# Side-chain changes in a minibinder against a DUF5071 protein

The target is a DUF5071 domain-containing protein from Flavobacterium columnare.

Target sequence: MNKSNLIPKNKEDVEFIKELELQSIEKVKEVIEELLEWMQDGNWPQASLIANYLKPHLNYFEKEIINVLNTNDDMWKYWIMKSLVLNSNEMPSKKILDKISQICYNPTQDEKESEVDIVAYEILNKYTSLPRSSKSEP

Starting minibinder, the first reference: QSPEEIRREKEALLAEIRRLRAEVHELARIAPRGDLEAHRFLAQLEVNRRALLATVEGADPTRRMRREVRFLRKRVSRAGAEIEAQL

The two are predicted to dock like this:
Amino acid sequence: MNKSNLIPKNKEDVEFIKELELQSIEKVKEVIEELLEWMQDGNWPQASLIANYLKPHLNYFEKEIINVLNTNDDMWKYWIMKSLVLNSNEMPSKKILDKISQICYNPTQDEKESEVDIVAYEILNKYTSLPRSSKSEP
Amino acid sequence: QSPEEIRREKEALLAEIRRLRAEVHELARIAPRGDLEAHRFLAQLEVNRRALLATVEGADPTRRMRREVRFLRKRVSRAGAEIEAQL
């Protein structure tokens, strides 16, 4: 399999998805990082196509998700969290949820300005039964 | 937030959105004429900028509006880096 056919060739290429959708997630492991780079801007048509393919397999690429969340790219974090983690069909791993919790309760200023903290709260609310800090006030 | 803080924040967001118009126009001027992908992308950025301008003009500032202006700036900056790399 020529793996270059599994990623967009340019910003107008949406045909890559036809080949990608035929592959099991295990066969695309070496291009997952590049696929996530195409999710840096959720307004790109490629971003939503890739998100739909990847979101059922969230925990398979846990390491790559954590790597994005450890960057300073708040727009990329926003879209990865909103399009993949929040919309996942499976419970995110403990490592992912621990990082999301860190963002939710101790966000950087950039994360606040980009609403990454709000998406983190939405993820925790969906996948756990926690009331954020509100428990401290009767 | 006081009414004066709301007004000041709104004018800052509008100023930034208007400043980005000049950046998009300059990128369109310098982008190679044969690079149809770049010109289509810049046209889409301008459509998005005008929609965001209308949104911010019509309401008091929200966290969502601040995020959207911040994201528009990042998208313009990325397009600029990509076009400059081709020159």
């Amino acid at each position: 399999m020529n793996k270059s056919n599994l990623i967009p060739k340019n910003k107008e290429d949406v045909e890559f998805i036809k080949e990608l959708e035929l592959q099991s997630i295990e066969k695309v492991k070496e291009v997952i990082e590049e696929l996530l780079e195409w999710m840096q801007d959720g307004n790109w048509p490629q971003a939503s196509l890739i998100a739909n393919y990847l979101k059922p397999h969230l925990n398979y690429f846990e390491k790559e998700i954590i790597n994005v969340l450890n960057t300073n790219d708040d727009m990329w974090k926003y879209w990865i969290m909103k399009s993949l983690v929040l919309n996942s069909n499976e419970m995110p791993s403990k490592k992912i949820l621990d990082k999301i919790s860190q963002i939710c309760y101790n966000p950087t200023q950039d994360e606040k300005e980009s609403e990454v903290d709000i998406v983190a709260y939405e993820i925790l609310n969906k996948y756990t039964s926690l009331p954020r800090s509100s428990k401290s006030e009767p | 937030q006081s009414p004066e803080e709301i007004r000041r924040e709104k004018e800052a967001l509008l100023a930034e959105i208007r400043r980005l118009r000049a950046e998009v126009h300059e990128l369109a001027r310098i982008a190679p004429r044969g690079d149809l992908e770049a010109h289509r992308f810049l046209a889409q950025l301008e459509v998005n900028r005008r929609a965001l301008l209308a949104t911010v003009e019509g309401a008091d500032p929200t966290r969502r509006m601040r995020r959207e202006v911040r994201f528009l700036r990042k998208r313009v900056s990325r397009a600029g880096a990509e076009i400059e790399a081709q020159l």

All structures and binding effects described here are computed predictions, not measurements.

## 1. Arg70Gln

Replacing the binder's Arg70 with glutamine lowers predicted affinity. The arginine, on helix 3, forms salt bridges with the target's Asp74, Asp110 and Glu113 and a hydrogen bond to its Ser114. Glutamine only grazes these residues. A shorter, neutral side chain seems a poor partner for this cluster of carboxylates, and Arg70 stays.

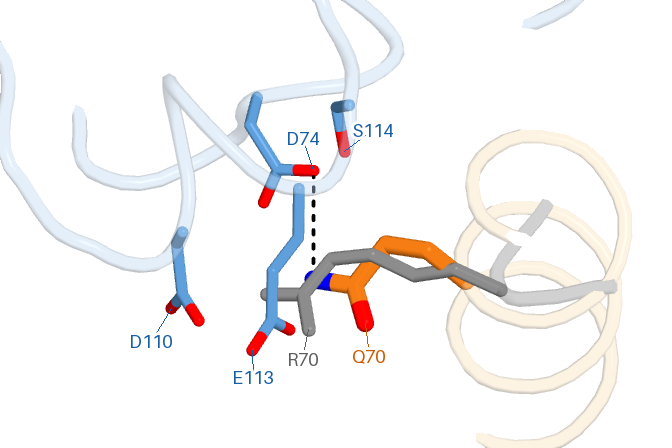
Arg70Gln beside target Asp74, Asp110, Glu113 and Ser114, with the old side chain gray, the new one orange and target residues blue. Dashes in these pictures mark polar contacts in a single prediction; the text counts only contacts that most of the models share.

## 2. Glu82Val

Predicted affinity falls with Glu82Val, farther along helix 3. The glutamate pairs with Lys11 in a target loop, whereas valine makes no lasting contact. The binder's Glu37 also stops packing against target Glu12. The lost charge pair is the likeliest cause, and the reference stands.

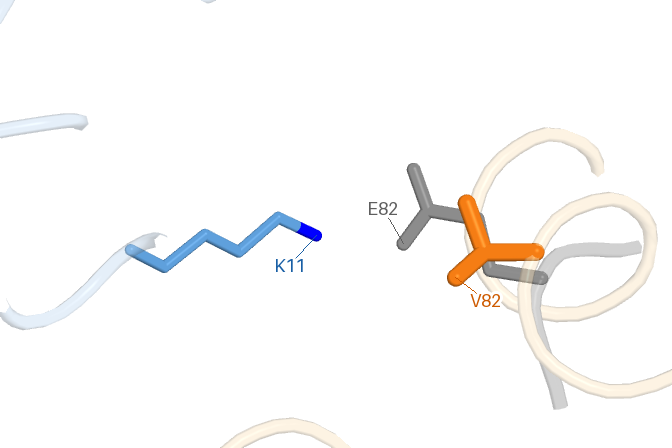
Glu82Val and the target's Lys11.

## 3. Phe71Tyr

The helix 3 change Phe71Tyr is computed to be strongly unfavorable. Both rings rest against the target's Met75, Tyr78 and Ser114, and the contacts lost are elsewhere, between binder Glu37 and target Glu12. These contacts hardly explain so large a penalty. Possibly the added hydroxyl gives up its water without finding a good partner. Phenylalanine is retained.

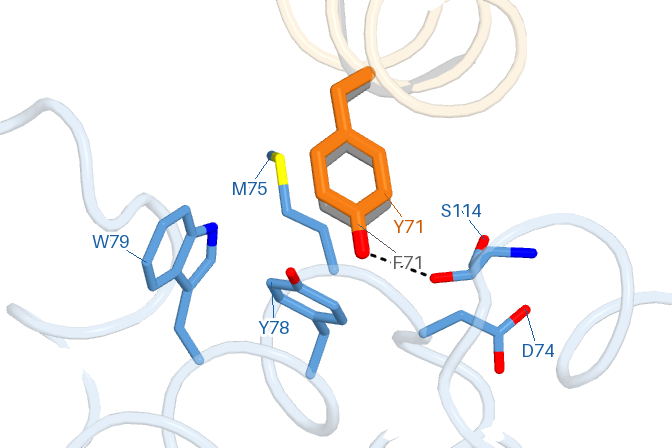
Phe71Tyr among target Asp74, Met75, Tyr78, Trp79 and Ser114.

## 4. Arg67Ser

With Arg67Ser, also on helix 3, predicted affinity falls sharply. Arginine lies against the target's Tyr78, Ser114 and Glu115 and forms a salt bridge with the glutamate. Serine still touches Ser114 and Glu115 but loses the ring contact and the charge pair. The binder's Arg64 now bonds to Tyr78 and Glu115, apparently an inadequate substitute, while its Glu37 loses contacts with target Lys11 and Glu12. The change is dropped.

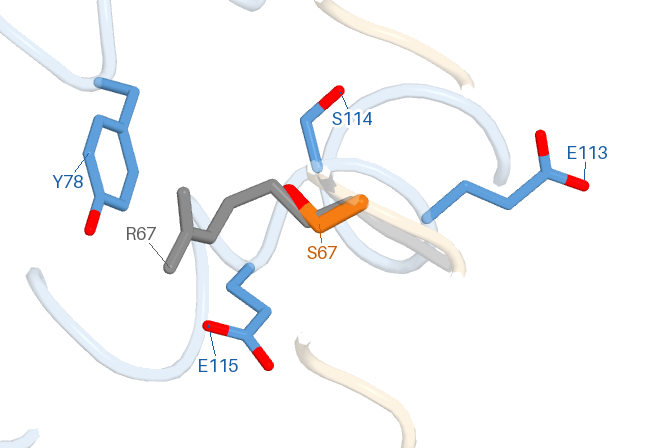
Arg67Ser near target Tyr78, Glu113, Ser114 and Glu115.

## 5. Arg75Phe

Arg75Phe brings a large fall in predicted affinity. In the reference, this helix 3 arginine packs against the target's Asp41 and Met75 and pairs its charge with the aspartate. The mutant cannot be placed reliably on the target, so its contacts are unknown. A rigid, nonpolar ring is presumably ill suited to a site beside a carboxylate, and the arginine remains.

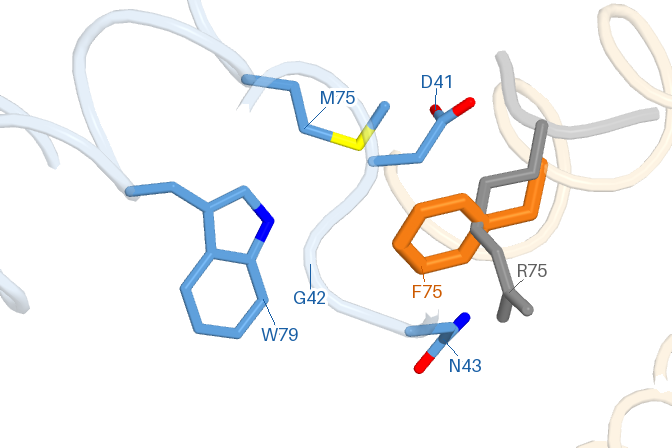
Arg75Phe with target Asp41, Gly42, Asn43, Met75 and Trp79.

## 6. Arg67Ile

Isoleucine in place of the binder's Arg67 is computed to be highly unfavorable, and no dependable binding arrangement emerges. Isoleucine offers hydrocarbon surface for packing, but it is short, branched and unable to form a salt bridge with target Glu115. Together with the serine mutant, this suggests that the position needs reach and positive charge. The reference is unchanged.

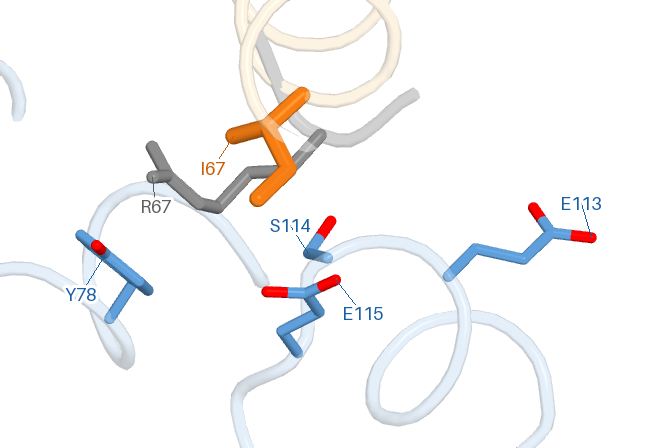
Arg67Ile near target Tyr78, Glu113, Ser114 and Glu115.

## 7. Arg63Tyr

Predicted affinity drops steeply on making Arg63Tyr in helix 3. The arginine donates a hydrogen bond to the backbone of target Lys112, packs against Glu115 and Ile118, and forms a salt bridge with Asp117. Tyrosine touches only Pro138, at the end of the target chain, and binder Arg75 loses contact with target Met75. The ring evidently cannot replace the arginine's polar network, so Arg63 is kept.

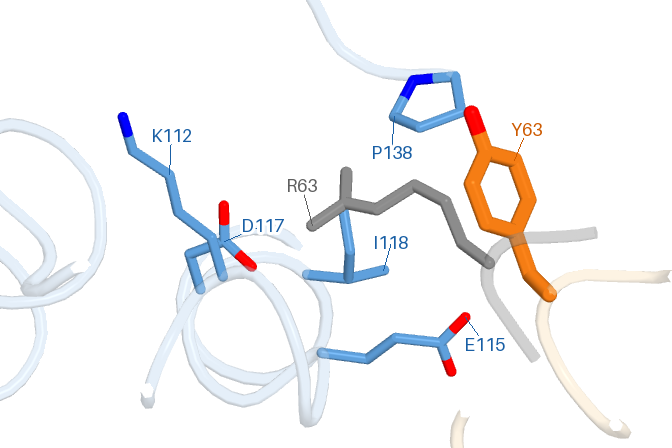
Arg63Tyr with target Lys112, Glu115, Asp117, Ile118 and Pro138.

## 8. Arg67Glu

Reversing the charge with Arg67Glu is computed to be very unfavorable. The mutant's position on the target is too uncertain for contacts to be assigned. A carboxylate here would remove the salt bridge to target Glu115 and could repel that residue. Small polar, hydrophobic and acidic replacements all fare badly, and the binder keeps Arg67.

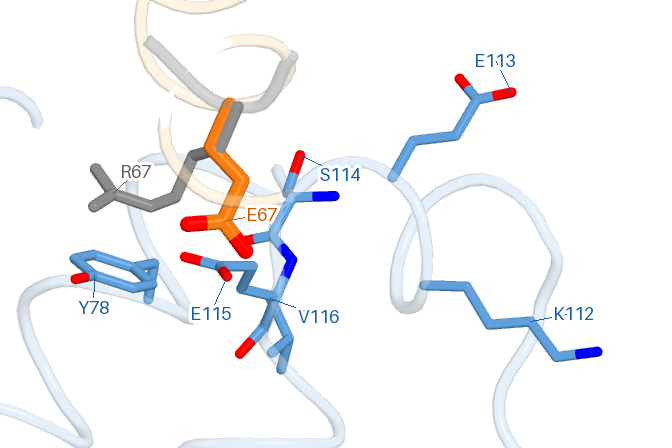
Arg67Glu, superposed on the reference pose, with target Tyr78, Lys112, Glu113, Ser114, Glu115 and Val116.

## 9. Arg70Glu

Predicted affinity falls a long way with Arg70Glu. The arginine's bonds to the target's acidic cluster and Ser114 disappear, and the new carboxylate sits close to target Glu113. Binder Lys74 also loses its salt bridge to target Asp74, and binder Glu37 lets go of target Glu12. The penalty exceeds that of glutamine, as expected if repulsion is added to lost attraction. Arg70 stays.

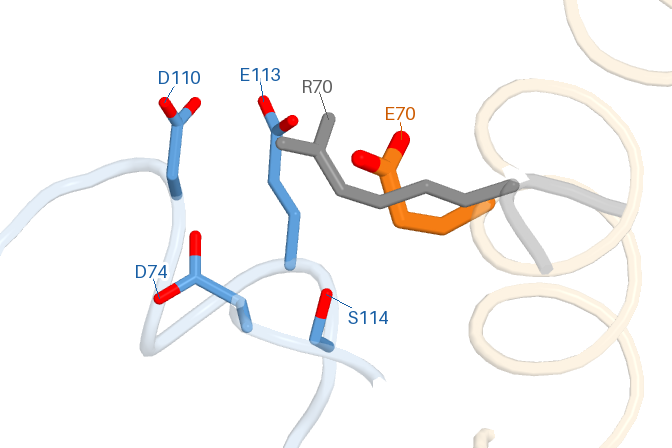
Arg70Glu beside target Asp74, Asp110, Glu113 and Ser114.

## 10. Arg78Asn

Arg78Asn leaves predicted affinity about the same. This helix 3 arginine leans on target Trp44, while asparagine merely brushes target Gln40 and Met75. Binder Lys74 switches its salt bridge from target Asp74 to Asp73, and binder Glu37 again loses target Glu12. The tryptophan contact therefore seems dispensable. With nothing gained, the change is not adopted.

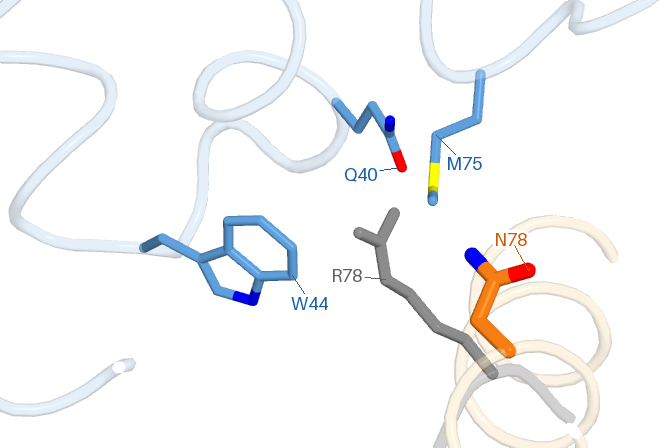
Arg78Asn near target Gln40, Trp44 and Met75.

## 11. Phe71Met

Predicted affinity falls greatly when the binder's Phe71 becomes methionine, and the modelled complex is no longer trustworthy. Methionine is hydrophobic too, but it is flexible and has no flat face to lay against target Met75 and Tyr78. Since tyrosine also fares poorly, the site appears to prefer a ring without a polar substituent. Phe71 remains.

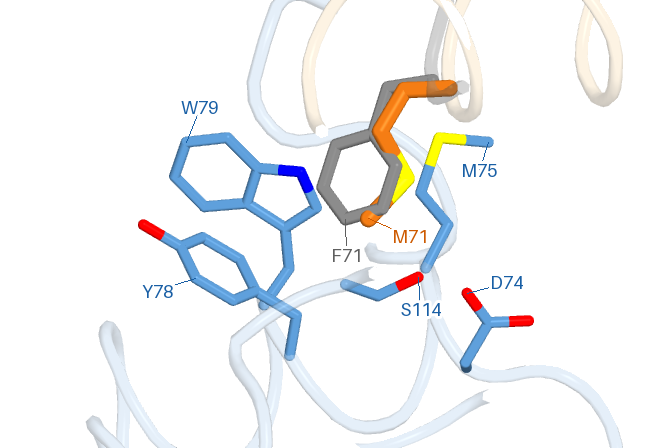
Phe71Met among target Asp74, Met75, Tyr78, Trp79 and Ser114.

## 12. Phe41Tyr

With Phe41Tyr, on helix 2, predicted affinity rises. Either ring packs against target Lys11. No new contact explains the gain; indeed, binder Glu37 loses its hydrogen bond to the backbone of target Glu12, and binder Arg75 its packing on target Met75. The hydroxyl may simply suit the polar surroundings of this loop. The mutant becomes the reference.

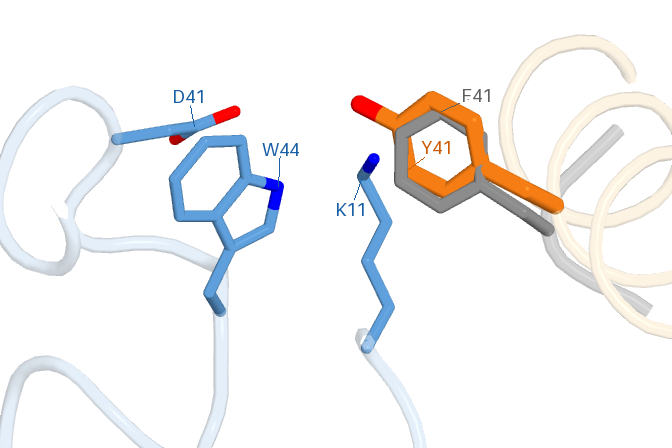
Phe41Tyr with target Lys11, Asp41 and Trp44.

## 13. Lys74Phe

Lys74Phe, on helix 3, is computed to be unfavorable. The lysine pairs with target Asp74 and packs against target Met75. Phenylalanine gives up the salt bridge and spreads over the target's Met75, Tyr78, Trp79 and Ser114, with the binder docked differently. Much of that surface is where binder Phe71 normally sits, so the extra ring may disturb the existing fit. The change is discarded.

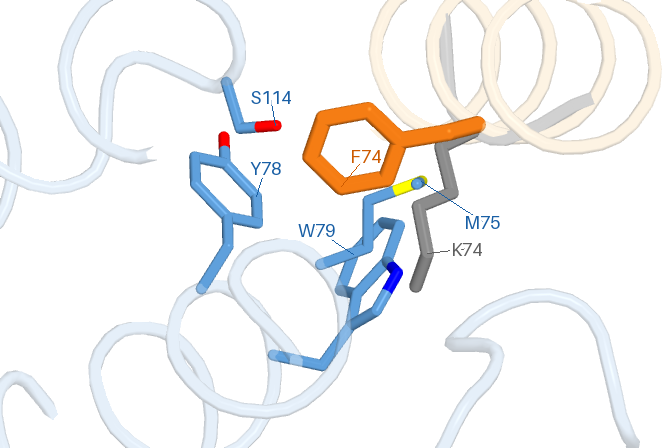
Lys74Phe with target Met75, Tyr78, Trp79 and Ser114, the reference binder superposed on the new pose.

## 14. Ala79Met

Predicted affinity falls with Ala79Met, although neither side chain at this helix 3 position makes steady contact with the target. The differences lie on helix 2. Binder Arg40 loses its salt bridge to target Glu12, and binder Glu37 exchanges its packing on Glu12 and its hydrogen bond to the backbone of target Lys11 for a salt bridge with that lysine. The extra bulk may act indirectly, and alanine is kept.

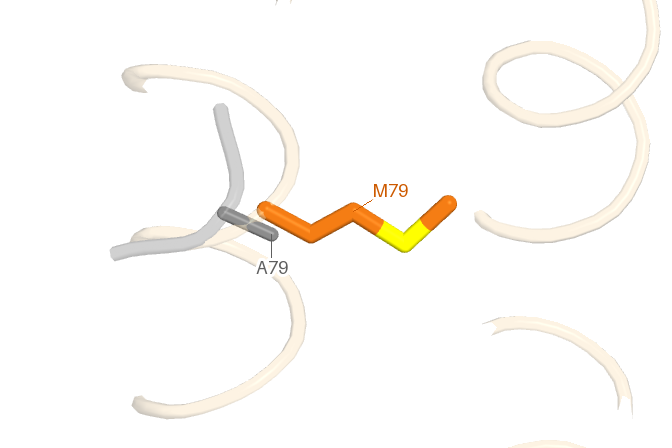
Ala79Met, with no target residue near enough to be drawn.

## 15. Arg75Gly

Removing the side chain with Arg75Gly lowers predicted affinity. The packing and salt bridge with target Asp41 vanish, and new packing of binder Arg40 on target Glu12 does not make up for them. Glycine may also loosen the helix. The penalty is milder than phenylalanine's was in the earlier reference, which hints that unsuitable bulk costs more than an empty space. Arg75 is retained.

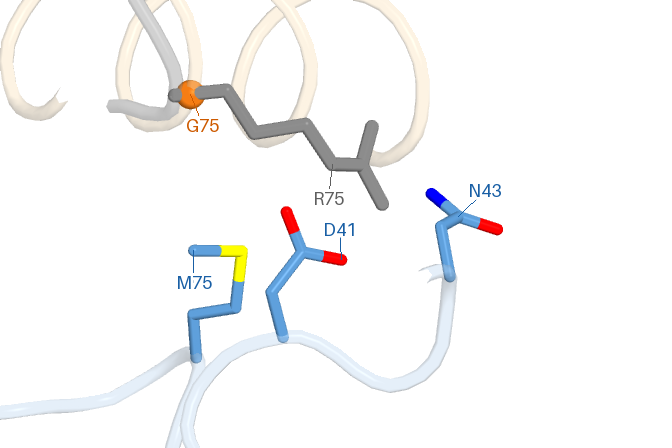
Arg75Gly near target Asp41, Asn43 and Met75.

## 16. Arg78Lys

Arg78Lys is computed to be roughly neutral. Lysine leaves target Trp44 to form a hydrogen bond with target Gln40, a salt bridge with Asp73 and a packing contact with Met75. Binder Arg75 also regains target Met75. A fuller set of contacts need not mean tighter predicted binding, perhaps because exposed polar groups do nearly as well with water. The reference keeps Arg78.

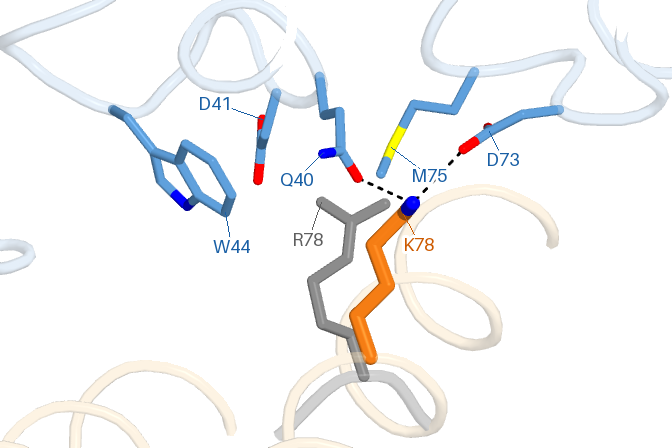
Arg78Lys among target Gln40, Asp41, Trp44, Asp73 and Met75.

## 17. Glu37Val

The helix 2 change Glu37Val is computed to be favorable. Glutamate packs against target Lys11 and Glu12 and accepts a hydrogen bond from the Lys11 backbone, whereas valine packs against target Asn10 and Glu12. New hydrogen bonds join binder Tyr41 to target Trp44 and binder Arg78 to target Gln40. Removing a negative charge beside Glu12 may help, as may these new bonds. This mutant, carrying Val37 and Tyr41, becomes the reference.

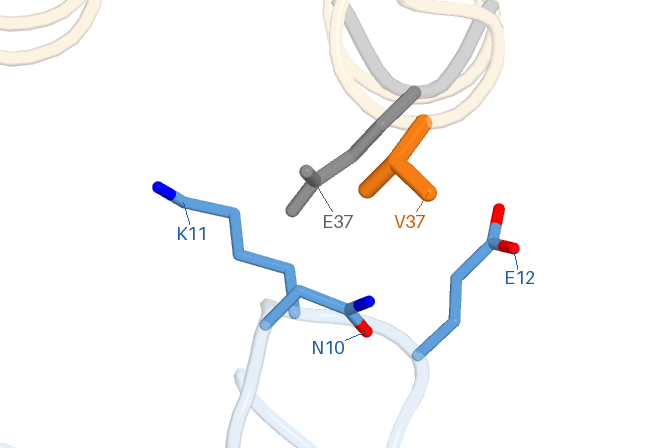
Glu37Val against target Asn10, Lys11 and Glu12.

## 18. Arg63Glu

Arg63Glu sends predicted affinity sharply down. The arginine's contacts with target Lys112, Asp117 and Ile118 are gone, and a carboxylate now lies near target Glu115. Binder Arg70 also loses its hydrogen bond to target Ser114. Repulsion probably contributes, but uncharged tyrosine is very costly too, so losing the arginine's bonds may be enough. The change is rejected.

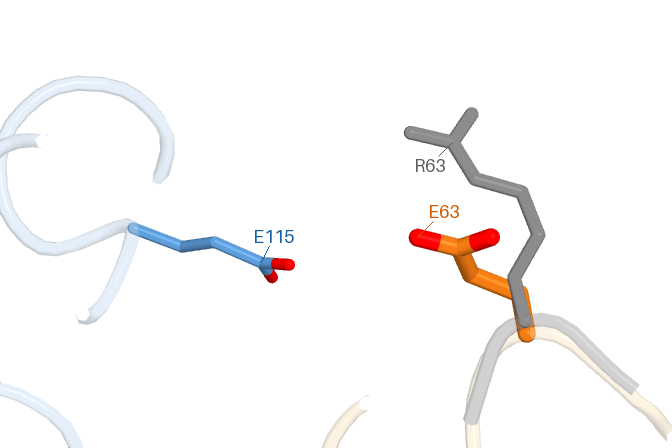
Arg63Glu and target Glu115, the reference binder superposed on the new pose.

## 19. Lys74Glu

Predicted affinity is essentially unchanged by Lys74Glu. In the present reference the lysine has no salt bridge and only packs against target Met75. Glutamate preserves that packing, although it approaches the like charge of target Asp73 and binder Phe71 loses contact with target Trp79. A flexible side chain seems to matter more here than its charge. Lys74 stays.

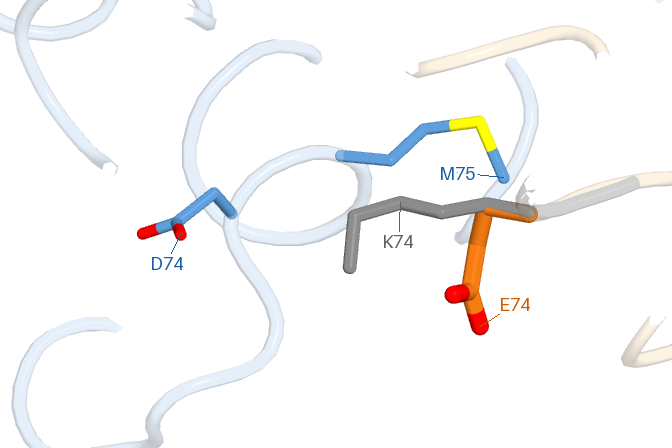
Lys74Glu beside target Asp74 and Met75.

## The resulting design

The best design combines Phe41Tyr and Glu37Val. Its predicted affinity is far above that of the starting minibinder, and its interface is modelled with confidence.

Final sequence: QSPEEIRREKEALLAEIRRLRAEVHELARIAPRGDLVAHRYLAQLEVNRRALLATVEGADPTRRMRREVRFLRKRVSRAGAEIEAQL

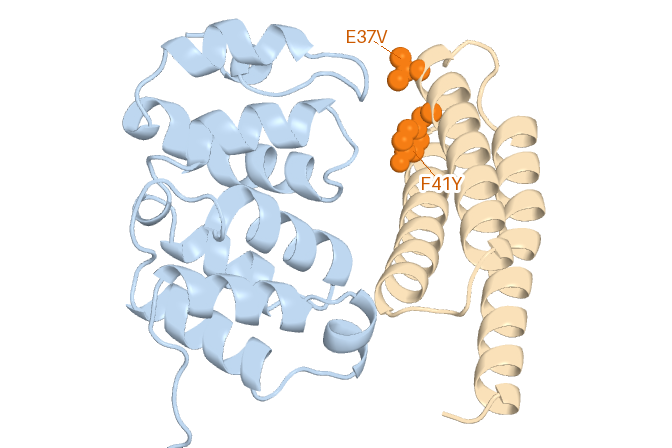
The final complex, with the target pale blue, the binder pale orange and the side chains that differ from the start as orange spheres.

## What this target wants from a binder

The predictions favor long, positively charged side chains along helix 3. Binder Arg63, Arg67 and Arg70 serve the acidic surface formed by the target's Asp74, Asp110, Glu113, Glu115 and Asp117, and binder Arg75 pairs with target Asp41. Every replacement tried at these positions lowers predicted affinity, and acidic residues at 63, 67 or 70 are especially to be avoided. Among the arginines, binder position 71 favors phenylalanine against the target's Met75, Tyr78 and Trp79; neither tyrosine nor methionine substitutes for it.

Around the target loop from Asn10 to Glu12, the predictions favor a small nonpolar valine at binder position 37, tyrosine at 41, and glutamate at 82 to pair with target Lys11. Binder Arg40 pairs with target Glu12, though its importance is untested.

Binder position 78 tolerates arginine, lysine or asparagine, and position 74 accepts lysine or glutamate. Added hydrophobic bulk, whether phenylalanine at 74 or methionine at 79, is computed to be unfavorable even where it touches more of the target.